Q: A leucine on the target lies against both helices of a 73-residue minibinder. The target is a DUF222 domain-containing protein from Actinopolymorpha alba.

Target sequence: MDSTSADAGRHRFSVLVERIRARLAEESGALLWSVPGDELTDLLTSLEALSAQLEALQLQVIREADRQDLGRTAGATSTAALLSSLLRMRPEHARAAVRLANDLDTALPLVQLALNAGEISADHARVIAKSDP

Starting binder: HNMSRKEKRKEKKKLLRQMRKLEREYRKAVKKQKAEAAENGESDEDLAKELAKILKKYLRKWRALFRKLRAVE

What surrounds that leucine?

A: It is Leu110, in a largely helical, nonpolar patch with Pro109, Val111, Ala114, Ile120 and Ile128, alongside the polar Glu119 and His124. Here, residues numbered above 100 are the target's and the rest are the binder's. All structures and binding effects are computed, with nothing measured experimentally.

Q: The first trial is Leu59Met, in the binder's second helix, where the leucine only grazes Leu110. What happens?

A: Predicted affinity is higher, and this design becomes the baseline. Met59 rests against Leu110 and Ala114, while Leu22 and Tyr58 also come into contact with Leu110. The longer, flexible side chain probably reaches nonpolar surface that leucine cannot.

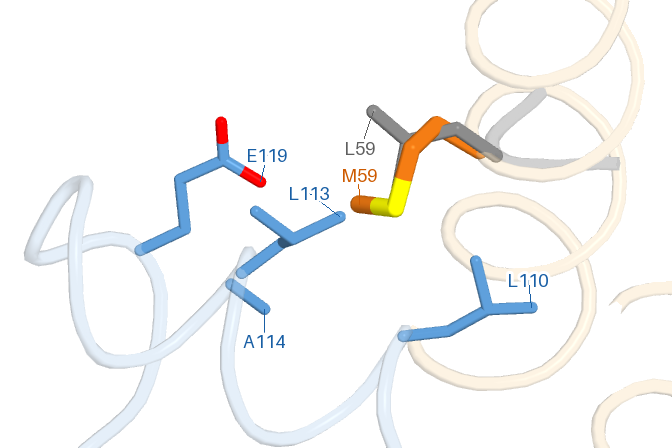
Leu59Met near Leu110, Leu113, Ala114 and Glu119, with the old side chain gray, the new one orange and target residues blue. Throughout, dashed lines are the polar contacts of just the one model drawn; the text follows the consensus of the predictions, so the two can differ.

Q: What about Val72Ala? This valine, near the binder's C-terminus, has no lasting contact with the target.

A: The calculation is indifferent, so the baseline stays. Alanine makes no steady contact either.

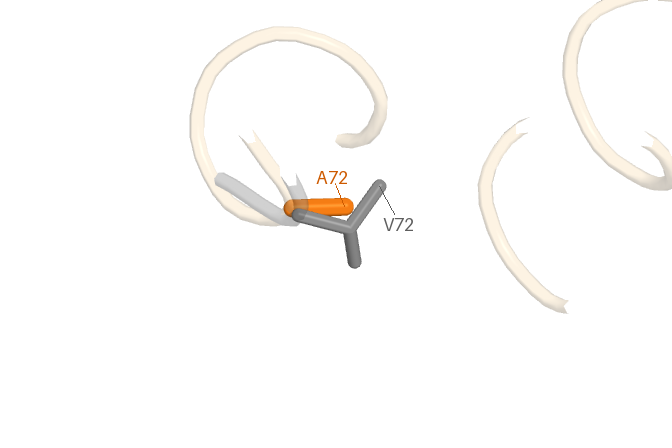
Val72Ala, with no target residue near enough to draw.

Q: Tyr26, in the first helix, lies against Pro109 and Leu110. How does Tyr26His fare?

A: It is disfavored by the calculation and dropped. Histidine keeps Leu110 but loses Pro109, and Leu22 also loses Leu110. The smaller, more polar ring may cover this patch less well in this design.

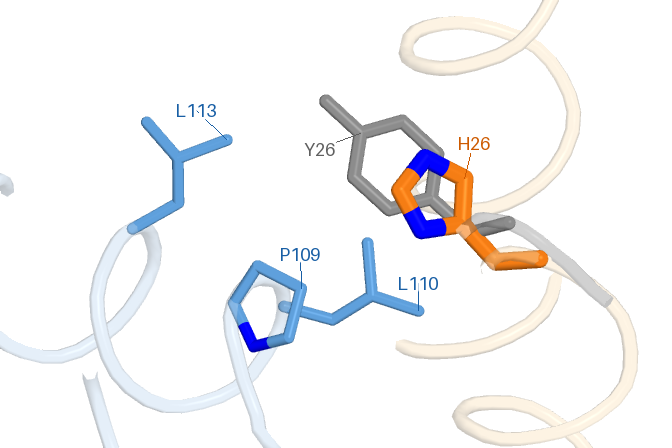
Tyr26His beside Pro109, Leu110 and Leu113.

Q: Trp62, in the second helix, touches Leu110, Val111, Ala114 and Ile120. What does Trp62Phe do?

A: The replacement is expected to enhance affinity and joins Met59 in the baseline. Phe62 retains Leu110, Val111 and Ala114 but gives up Ile120. Elsewhere, Met19 meets Ile128, Glu73 hydrogen-bonds to His124, and Arg27 shifts its hydrogen bond from the backbone of Thr106 to that of Ala107. A more compact aromatic ring may let both helices settle better against the target.

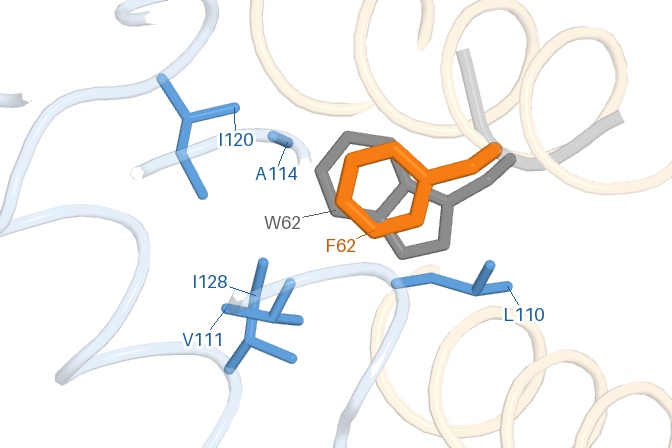
Trp62Phe among Leu110, Val111, Ala114, Ile120 and Ile128.

Q: One helical turn along, Phe66 contacts Ile120 and His124. And Phe66Tyr?

A: Predicted affinity is essentially unchanged, and phenylalanine stays. Tyrosine keeps both contacts and adds a hydrogen bond to His124, which perhaps only offsets the cost of taking those polar groups out of water.

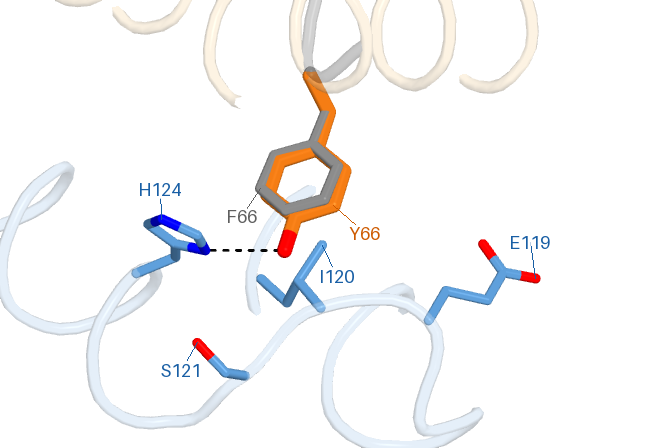
Phe66Tyr near Glu119, Ile120, Ser121 and His124.

Q: Tyr26 still touches Pro109 and Leu110 in the baseline carrying Phe62. What does Tyr26His give here?

A: This time the calculation shows no clear preference, and tyrosine remains. Histidine again loses Pro109, but Leu22 stays on Leu110, Arg20 gains Leu108 and Ile128, and Met59 gains Leu113, while other contacts with Ser131 and Pro109 lapse. These shifts may compensate, so the cost of histidine seems to depend on the surrounding design.

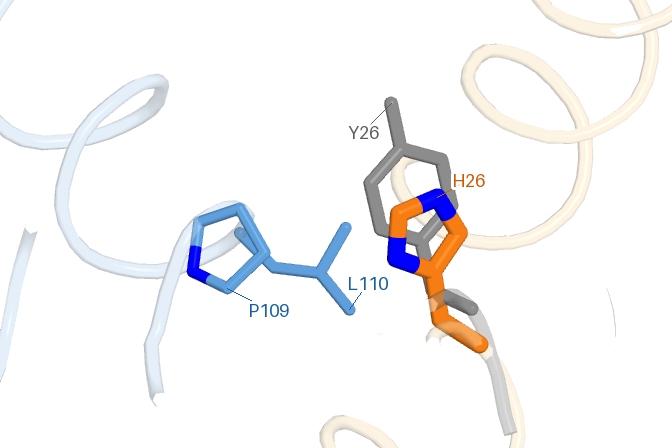
Tyr26His beside Pro109 and Leu110.

Q: Next is Arg60Lys, at a second-helix position with no steady target contact.

A: Predicted affinity holds level, and the replacement is not kept. Lysine preserves the charge and likewise finds no regular partner, although Arg20 picks up a hydrogen bond to the Ser131 backbone.

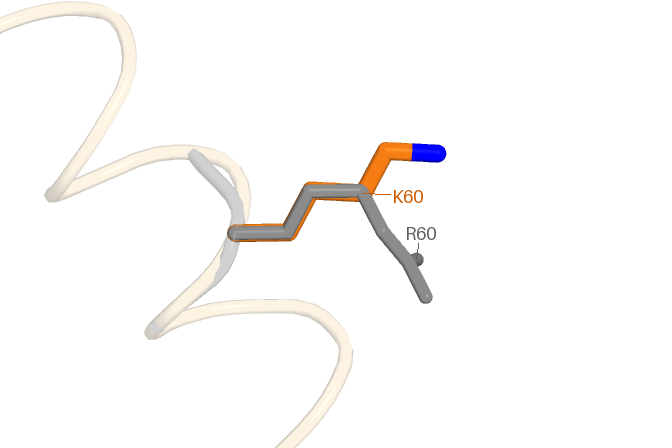
Arg60Lys, with no target residue within drawing range.

Q: Glu23, in the first helix, lies along Leu108, Pro109 and Leu110 and hydrogen-bonds to the backbone of Leu110 and Val111. What comes of Glu23Gln?

A: Predicted affinity is lower, so glutamate stays. Glutamine keeps the bond to Leu110 but loses the one to Val111, along with the Pro109 contact. A carboxylate can accept hydrogen bonds from neighboring backbone NH groups through both oxygens, whereas glutamine's amide has just one accepting oxygen, which likely explains the loss.

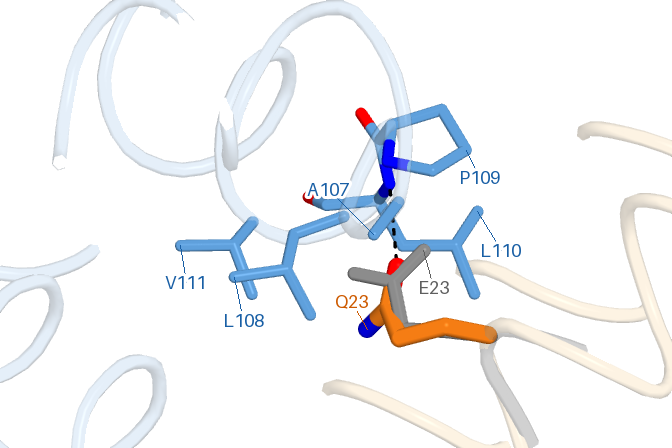
Glu23Gln beside Ala107, Leu108, Pro109, Leu110 and Val111.

Q: Phe62 sits against Leu110, Val111 and Ala114. How does Phe62Leu compare?

A: It is strongly disfavored by the calculation and discarded. Leucine reaches Leu110 and Val111 but not Ala114, and Leu22 comes away from Leu110. With tryptophan also trailing phenylalanine, the pocket appears to suit a flat ring of moderate size, and being hydrophobic is not enough.

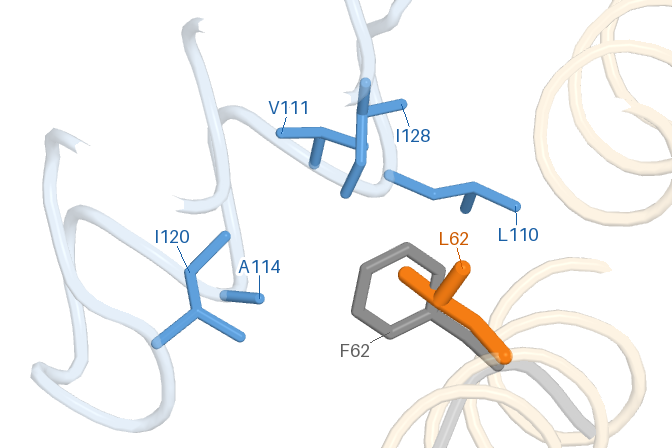
Phe62Leu among Leu110, Val111, Ala114, Ile120 and Ile128.

Q: Arg70, late in the second helix, only brushes His124. What about Arg70Met?

A: No real change in affinity is predicted, and the baseline stands. Methionine settles against His124, but Glu73 loses its hydrogen bond to that residue, so the two effects may cancel.

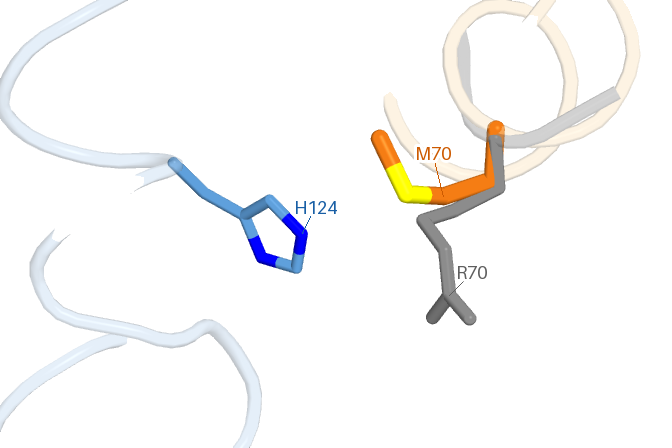
Arg70Met next to His124.

Q: And Arg70Lys, replacing the same lightly touching arginine?

A: The calculation rates it about equal, and arginine is retained. Lysine has no steady target contact, which suggests that this position contributes little.

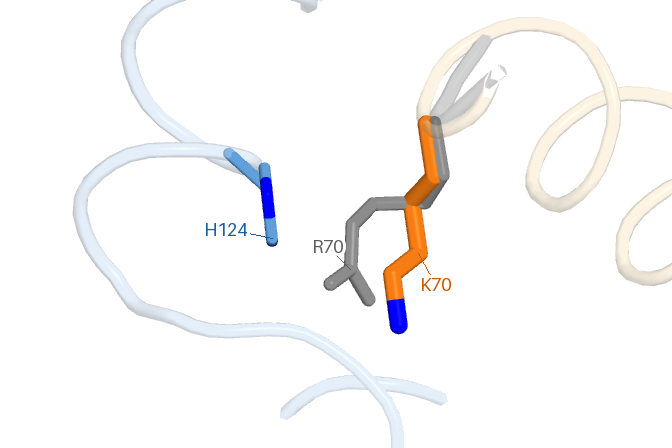
Arg70Lys next to His124.

Q: What does Phe62Arg do, in place of the ring that contacts Leu110, Val111 and Ala114?

A: It is expected to reduce affinity sharply and is set aside. The prediction finds no reliable bound arrangement, so new contacts cannot be described. Burying a charge among these nonpolar side chains would plausibly be costly.

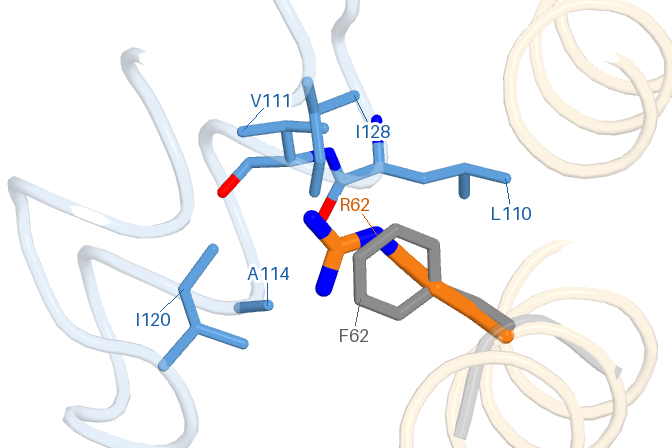
Phe62Arg laid onto the baseline's pose, among Leu110, Val111, Ala114, Ile120 and Ile128.

Q: In the first helix, Arg20 hydrogen-bonds to the backbone of Ile128 and Ala129 and leans on Ser131. What follows from Arg20Ala?

A: The calculation disfavors it, so arginine stays. Alanine touches Asp132, but the hydrogen bonds vanish, and neither it nor Leu16 contacts Ser131. Arginine probably helps by reaching the backbone carbonyls at the end of a target helix, which a methyl group cannot do.

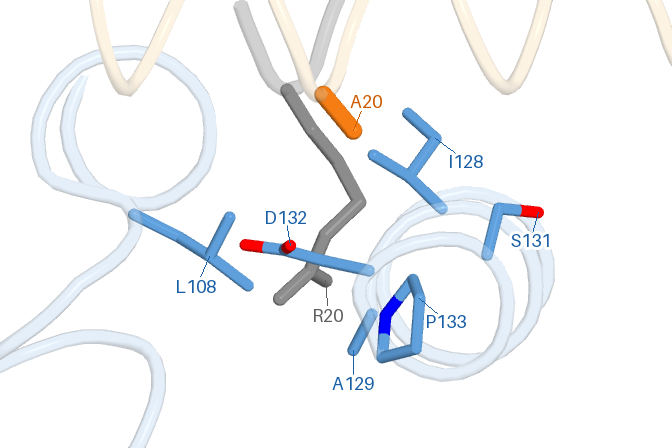
Arg20Ala near Leu108, Ile128, Ala129, Ser131, Asp132 and Pro133.

Q: Leu22, in the same helix, rests on Leu110. How about Leu22Arg?

A: Predicted affinity is about the same, and the replacement is not adopted. Arginine only skims Leu110, while Phe62 gains Ile128 and Arg20 bonds to the Ser131 backbone. Position 22 may be peripheral enough for a charge to stay in water.

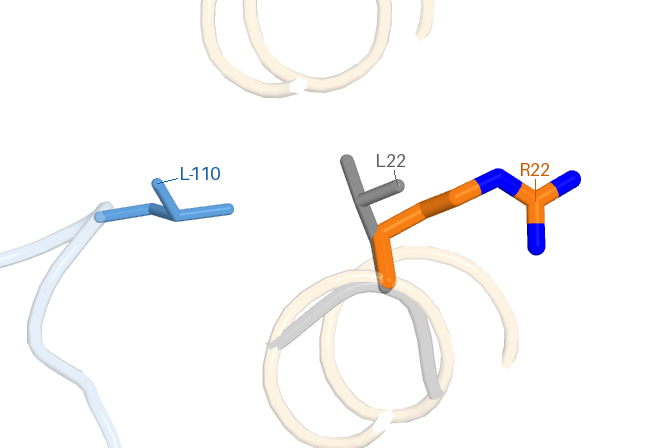
Leu22Arg beside Leu110.

Q: Arg63, in the second helix, forms a salt bridge with Glu119. What is the result of Arg63Tyr?

A: It is neither favored nor disfavored, leaving the baseline as it is. Tyrosine lies against Ala114 and Glu119, and Met59 gains Leu113. This packing may make up for the lost salt bridge.

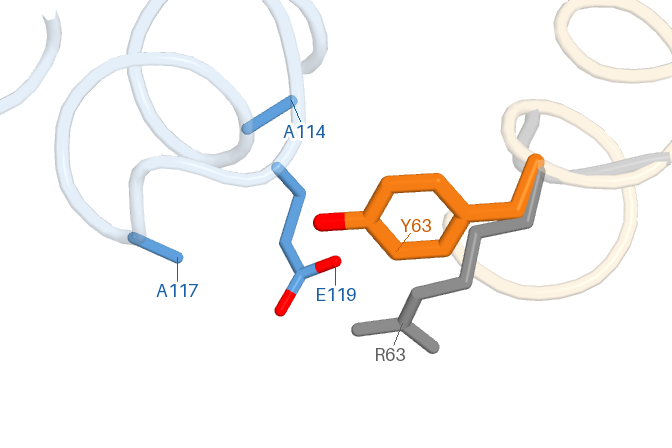
Arg63Tyr near Ala114, Ala117 and Glu119.

Q: Lys56, also in the second helix, has no persistent target contact. What does Lys56Glu do?

A: Reversing the charge has little effect on predicted affinity, and lysine remains. Glutamate also stays clear of the target, and a new hydrogen bond from Arg20 to the Ser131 backbone brings no evident benefit.

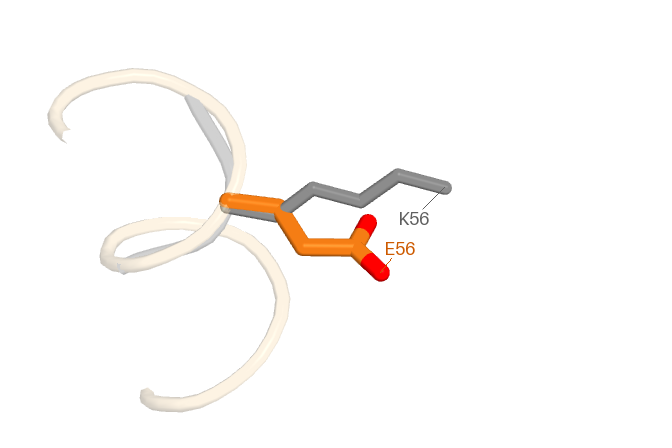
Lys56Glu, with no target residue close enough to show.

Q: Which design is best overall?

A: The one carrying Leu59Met/Trp62Phe. Its predicted affinity is much higher than that of the starting binder, and its interface is modelled with confidence.

Final binder: HNMSRKEKRKEKKKLLRQMRKLEREYRKAVKKQKAEAAENGESDEDLAKELAKILKKYMRKFRALFRKLRAVE

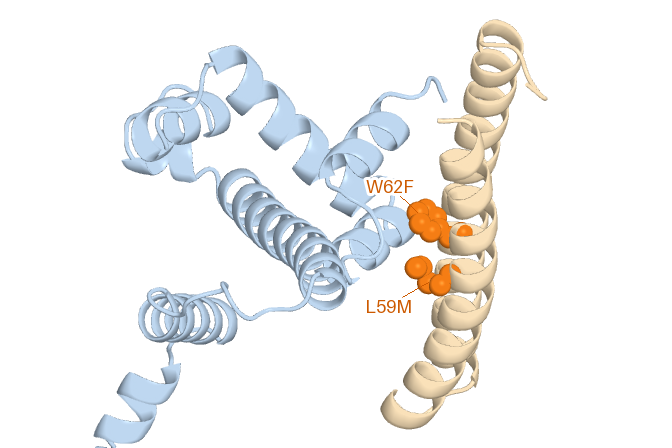
The final complex, with the target pale blue, the binder pale orange and the replaced side chains, Met59 and Phe62, as orange spheres.

Q: What does this target want from a binder?

A: The predictions favor a close nonpolar fit around Leu110, Val111 and Ala114, supplied by methionine at binder position 59 and phenylalanine at 62. They also favor side chains that hydrogen-bond to the target's backbone: glutamate at 23 for Leu110 and Val111, and arginine at 20 for Ile128 and Ala129. Tyrosine is the safer choice at 26, over Pro109, and either phenylalanine or tyrosine serves at 66, against Ile120 and His124. Positions 22, 56, 60, 63, 70 and 72 tolerate the replacements tried, without a predicted gain. The calculations argue against glutamine at 23, alanine at 20 and, most strongly, leucine or arginine at 62.